Researcher: The target is the N-terminal domain of a PadR transcription regulator from the Terrabacteria group: MVDREFFLGFIRIHILYHAQNEPIFGAEIARELGRHCYTITAGTLYPLLHRLQAEGYLESFPRVEQGKQRKYYRTTLKGSEMLNECRKQIRELVDEVLG

The starting design is a 94-residue minibinder: QNFKDKEIKLLDVKKEEYYISFTFKVDDKYGMLFLFGYGAVEYLVADSLKDVEGGSDVDEYHRILSAEELKEVQKKIESLNAEELLIYVLMLFQ

Predicted starting complex, target first:
């Protein structure tokens, strides 16, 4: 079975990437992850977002969009630096594992 | 969102190291609430259980508890059952 820890590691990288490009809210993150074949529940996603924010990789702000109240997330400078370190590891893994 | 005169039914509760999550029904709608140990509270409301569990078509609400509110919530965690605790925390948004 796929280990949850591997799964969450990939999801964290995806979140930082998408939130770096444009501020994004929880429901939109869930949809975006689904497009990359990551099925995630709110019970997994929302605690993960809070952890990334507590670690300083995301910041959040409120916004009203189309009559709905949204909490938007954006990747911080610290998060972008971590994402760049992850890119180095991803390139190494691609070379090693995928040849 | 107003919970005062609505029937709230706890459907599930999960206790994790840094948060407690609740899944509940409120009249004809469904909710999920996250109570984080550092005092952040967030909850979701949707028309169906599938939507609230999926997190993709929800209304989102959040607040940060004051030091006094957090202290009281920590006492309630030890003295209330899960459904009573859920109701207590939801009333903090009123």
């Amino acid at each position: 079975m796929v280990d949850r820890e591997f799964f969450l590691g990939f999801i964290r990288i995806h979140i930082l990437y998408h939130a770096q490009n444009e501020p994004i809210f929880g429901a939109e993150i869930a949809r975006e992850l689904g497009r990359h074949c990551y099925t995630i529940t709110a019970g997994t996603l929302y605690p993960l977002l809070h952890r990334l924010q507590a670690e300083g990789y995301l910041e959040s702000f409120p916004r009203v969009e189309q009559g709905k109240q949204r909490k938007y997330y954006r990747t911080t400078l610290k998060g972008s630096e971590m994402l760049n370190e992850c890119r180095k590891q991803i390139r190494e893994l691609v070379d090693e594992v995928l040849g | 969102q107003n919970f005062k005169d609505k029937e709230i039914k706890l459907l599930d509760v999960k206790k994790e190291e840094y948060y407690i999550s609740f899944t509940f029904k409120v009249d004809d709608k469904y909710g999920m609430l996250f109570l984080f140990g550092y005092g952040a509270v967030e909850y979701l409301v949707a028309d169906s259980l599938k939507d609230v569990e999926g997190g993709s078509d929800v209304d989102e609400y959040h607040r940060i508890l004051s030091a006094e509110e957090l202290k009281e919530v920590q006492k309630k965690i030890e003295s209330l059952n899960a459904e009573e605790l859920l109701i207590y925390v939801l009333m903090l948004f009123q």

Where do they meet?

Modeller: The binder's strands lie against a target helix bearing A42, G43, Y46, P47 and H50, and also reach R70 and K71 on a target strand. All structures and effects on binding here are predictions, not measurements.

Researcher: Take F34Q/S56T. The binder's F34, on strand 3, rests on target G43, Y46 and P47, while its loop residue S56 grazes A27 and R31.

Modeller: That candidate ranks far worse than the start, with no reliable pose. Putting a polar amide on a largely nonpolar patch is the likelier cause, though the two mutations are not separated.

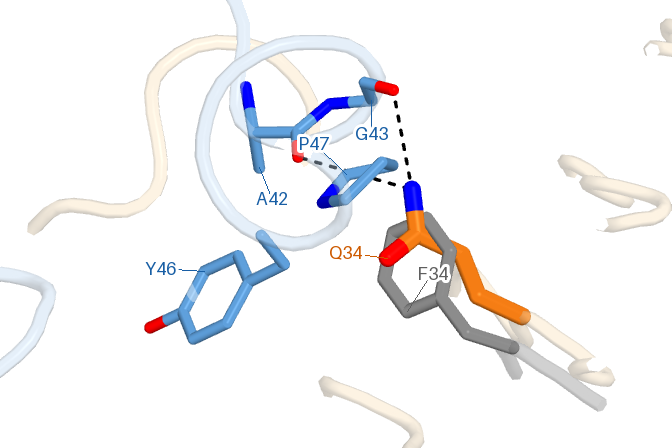
F34Q beside target A42, G43, Y46 and P47, with the old side chain gray, the new one orange and target residues blue. Each close-up shows one of several predicted models, with close polar atoms joined by dashes; the text follows the consensus of the predictions, so the two can differ.

Researcher: What about F36L? F36, also on strand 3, lies against target P47 and H50.

Modeller: Predicted binding is reduced, and the binder's placement is uncertain. Leucine is hydrophobic, but it may lack the reach and flat face that suit those rings.

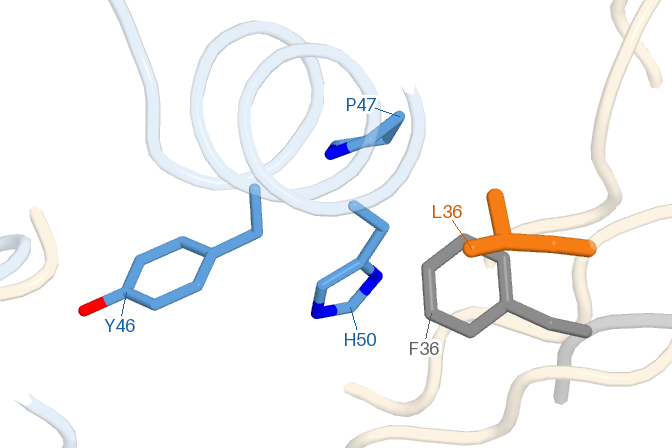
F36L with target Y46, P47 and H50.

Researcher: And F36V, at that same contact?

Modeller: It ranks worse, again without a dependable pose. Valine suits strands, but is probably too short to span P47 and H50.

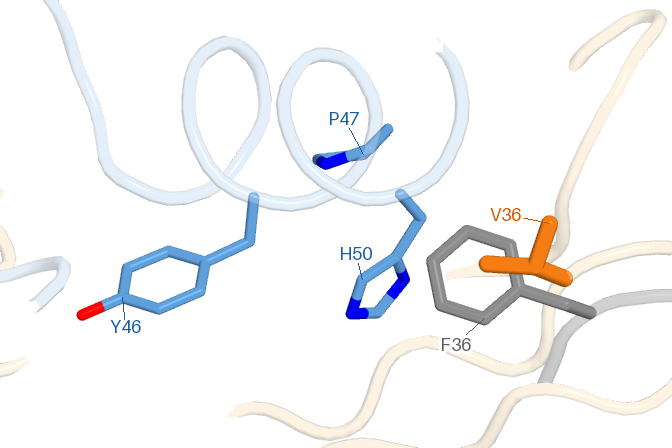
F36V with target Y46, P47 and H50.

Researcher: Y38D changes a binder loop tyrosine that hydrogen-bonds to target H50.

Modeller: It comes out ahead and becomes the baseline. Aspartate makes a hydrogen bond to the same histidine, so the contacts don't explain the gain. A shorter polar group may simply fit more comfortably.

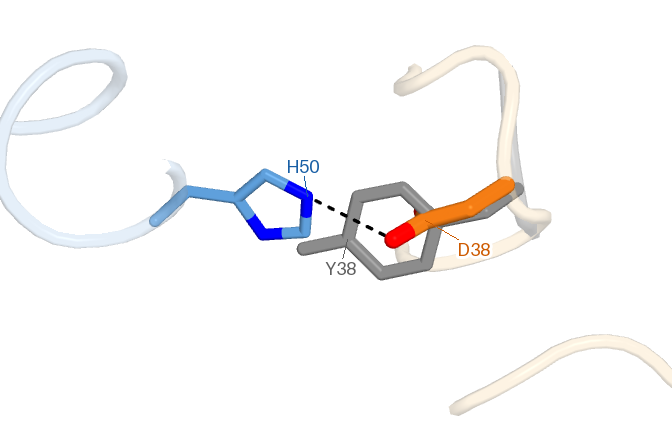
Y38D with target H50.

Researcher: How does G54A fare? That glycine, in the binder's helix 1, brushes target A30, I40 and A42.

Modeller: Predicted binding is essentially unchanged, so the baseline stays. Alanine only skims A30 and A42, and binder V58 loses its backbone hydrogen bond to R70. The methyl seems to add little useful packing.

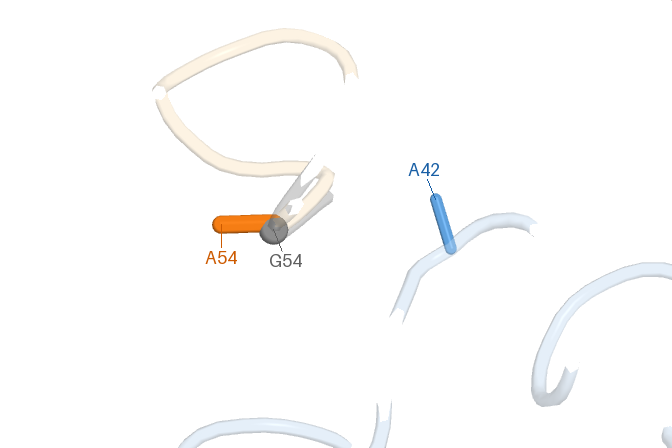
G54A with target A42.

Researcher: Consider F36M/E42Q. F36 covers target P47 and H50; the binder's E42, on strand 4, leans on Y46 and forms a salt bridge with K71.

Modeller: The pair ranks about level and is not kept. Methionine maintains both contacts, plausibly because it is long and flexible. Glutamine stays against Y46 but loses the salt bridge. With other contacts shifting too, opposing effects could be cancelling.

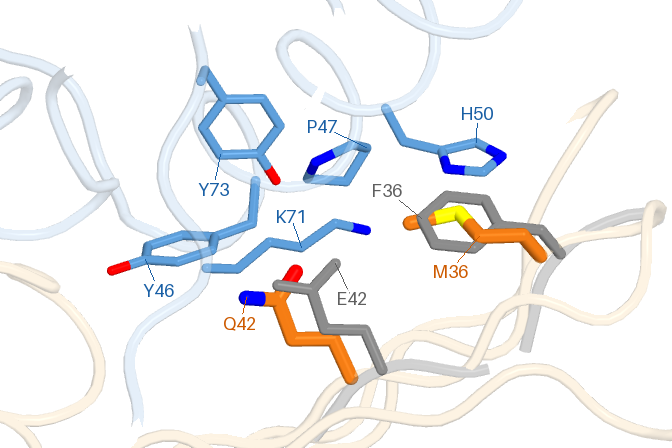
F36M/E42Q with target Y46, P47, H50, K71 and Y73.

Researcher: D38S replaces the aspartate now bonded to target H50.

Modeller: Predicted affinity hardly moves, and D38 stays. Serine also hydrogen-bonds to H50, while binder S56 picks up contacts with A30 and R31. A negative charge appears unnecessary at 38.

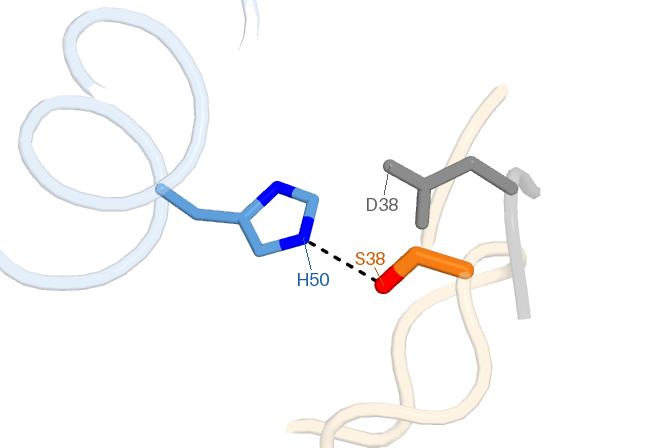
D38S with target H50.

Researcher: What of F36A/S56N? F36 sits on target P47 and H50, and S56 just reaches A27.

Modeller: It falls behind the baseline in the prediction. Alanine keeps H50 but loses P47, and asparagine finds no stable partner. Lost packing at 36 would fit the earlier candidates, though S56N may contribute.

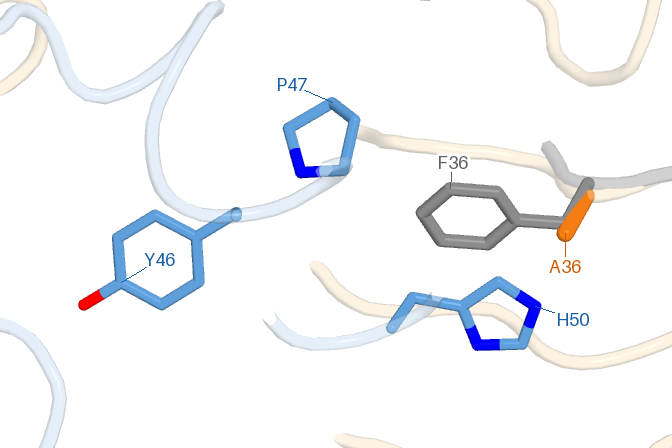
F36A with target Y46, P47 and H50.

Researcher: In Y19W/E53D, the binder's Y19 on strand 2 touches target P47, and E53 in helix 1 shares a backbone hydrogen bond with A42.

Modeller: The ranking is much the same, so neither is adopted. Both contacts survive: tryptophan still offers proline a ring, and a bond between backbones needs no particular side chain.

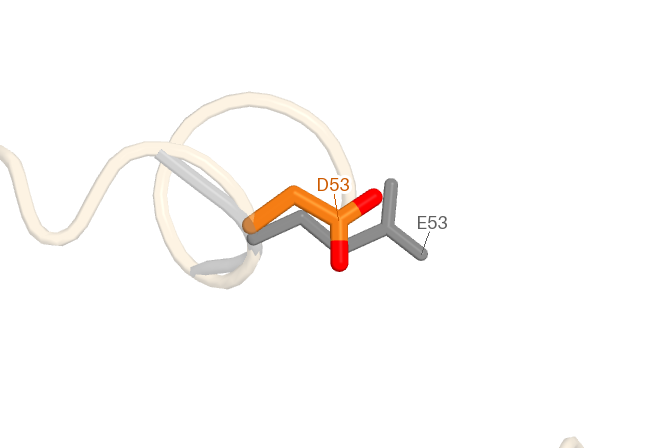
E53D, with no target residue near enough to be drawn.

Researcher: Y18D/G55I alters two binder loop residues. Y18 has no persistent target contact, and G55 lightly touches G26, A27, A42 and Y46.

Modeller: Predicted binding is improved, and both mutations join Y38D in the baseline. D18 forms a salt bridge with target R51. I55 nestles among A27, A30, T41, A42, L45 and Y46, and binder L44 gains contact with A42, although the V58 bond to R70 is lost. Isoleucine probably fills a mostly nonpolar hollow that glycine left empty, but this pair cannot divide the credit.

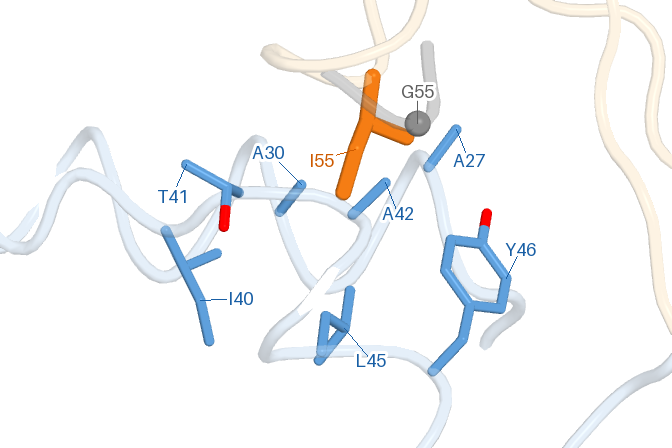
G55I with target A27, A30, I40, T41, A42, L45 and Y46.

Researcher: On that baseline, what does F36T do to the ring lying over target P47 and H50?

Modeller: Predicted affinity decreases sharply. Threonine holds only H50, and binder M32 and L44 both lose A42. A short, polar replacement seems to loosen the sheet's fit beyond its own position.

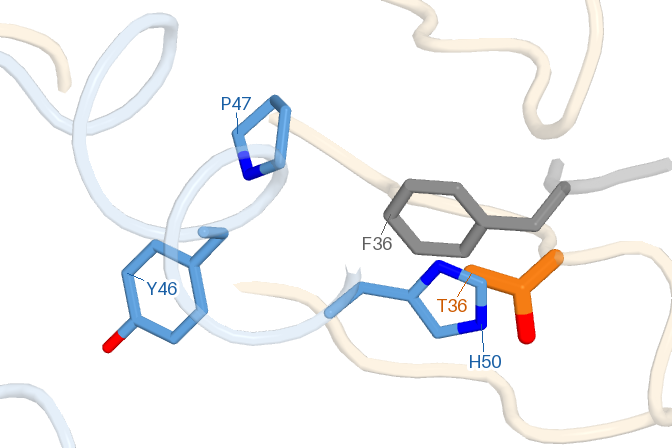
F36T with target Y46, P47 and H50.

Researcher: And Y19H, where the tyrosine meets target P47?

Modeller: It is computed to be roughly neutral, and Y19 remains. Histidine still rests on the proline, suggesting that various aromatic rings can serve here.

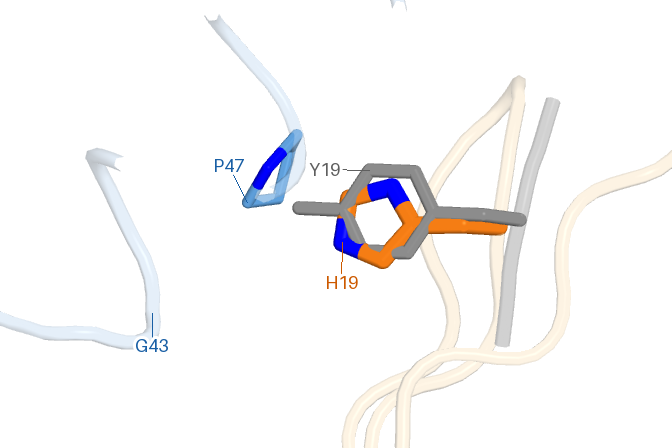
Y19H with target G43 and P47.

Researcher: I55Y swaps the isoleucine lodged between target A27, A30, T41, A42, L45 and Y46.

Modeller: This one ranks worse. Tyrosine gains G26 but gives up A30 and T41. Elsewhere, binder L44 loses A42, and binder E42 loses its hydrogen bond to Y73. The bulkier ring may fit the hollow poorly and displace its neighbors.

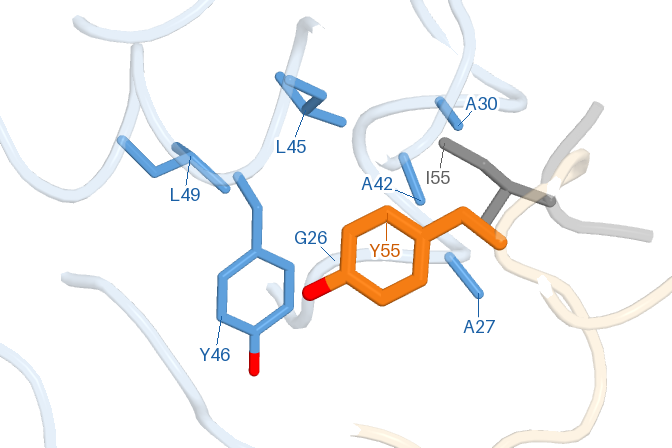
I55Y with target G26, A27, A30, A42, L45, Y46 and L49.

Researcher: F36G removes the side chain that contacts target P47 and H50.

Modeller: The candidate comes out far behind. Glycine scarcely reaches H50, and M32 and L44 again come off A42. Binder D38 now presses against H50, but apparently cannot replace the missing nonpolar surface.

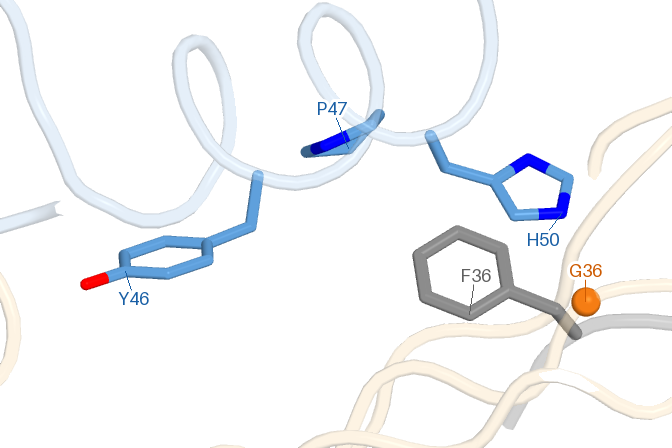
F36G with target Y46, P47 and H50.

Researcher: How about D38Q/I55D? D38 hydrogen-bonds to target H50, and I55 occupies the hollow by A27 and L45.

Modeller: Together they are computed to be unfavorable. Glutamine has no lasting contact. D55 hydrogen-bonds to Y46 and the A27 backbone, but abandons A30, T41, A42 and L45. Either the lost H50 bond or a charge in nonpolar surroundings could be responsible.

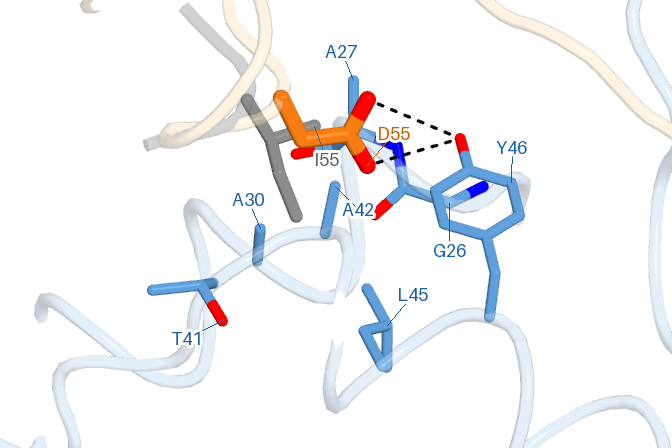
I55D with target G26, A27, A30, T41, A42, L45 and Y46.

Researcher: D18E lengthens the acid that forms the salt bridge with target R51.

Modeller: There is no clear change in predicted binding, so D18 stays. Glutamate only grazes R51. That hints that the bridge matters little and G55I supplied more of the earlier gain, though charge attraction may persist at a distance.

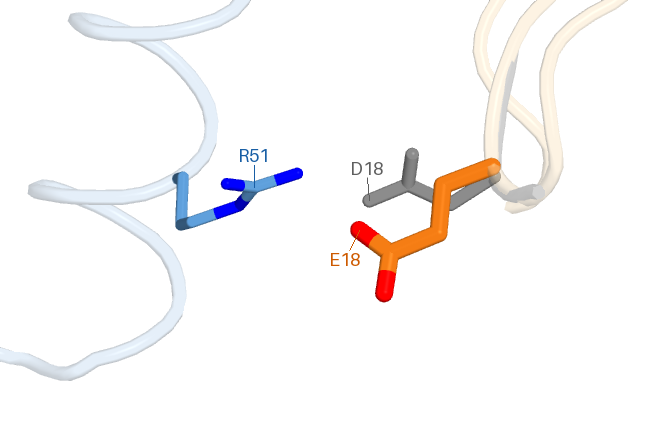
D18E with target R51.

Researcher: F34N replaces the ring spread across target G43, Y46 and P47.

Modeller: Predicted affinity decreases. Asparagine leaves G43 and only brushes Y46 and P47, while binder L44 loses A42. Glycine's lack of a side chain exposes a flat patch of helix, which a ring probably covers better than an amide.

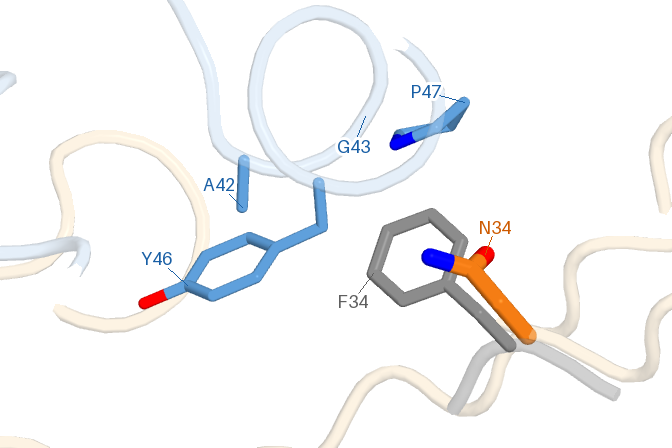
F34N with target A42, G43, Y46 and P47.

Researcher: Which design is best overall?

Modeller: The one carrying Y18D/Y38D/G55I, which ranks far better than the start and has a confidently predicted interface: QNFKDKEIKLLDVKKEEDYISFTFKVDDKYGMLFLFGDGAVEYLVADSLKDVEGISDVDEYHRILSAEELKEVQKKIESLNAEELLIYVLMLFQ

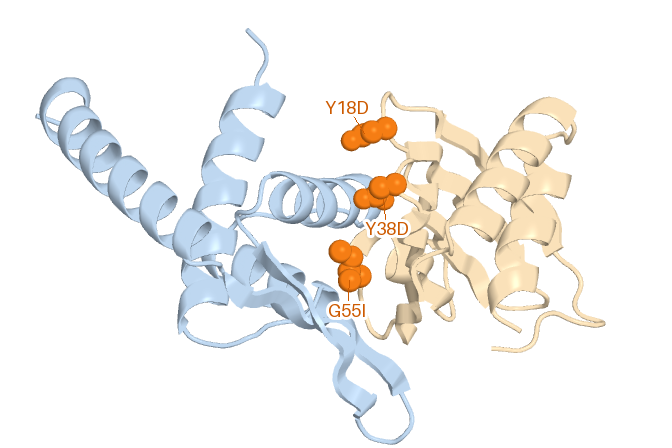
The final complex, with the target pale blue, the binder pale orange and side chains that differ from the start as orange spheres.

Researcher: So what does this target want from a binder?

Modeller: The predictions favor broad nonpolar cover on its helix, with binder F34 over G43, Y46 and P47, and F36 across P47 and H50. Methionine at 36 holds level, though only seen alongside E42Q. At 55 they favor isoleucine, filling the hollow between target A27, A30, A42 and L45.

The edges are more tolerant: an aromatic ring at 19 against P47, aspartate or serine at 38 for H50, and either acid at 18 near R51. Binder E42 and D59 also pair with target K71 and K68, and E60 bonds to Y46, but their individual worth is untested.

The predictions argue against amides at 34, against leucine or small side chains at 36, and against tyrosine, and probably aspartate, at 55.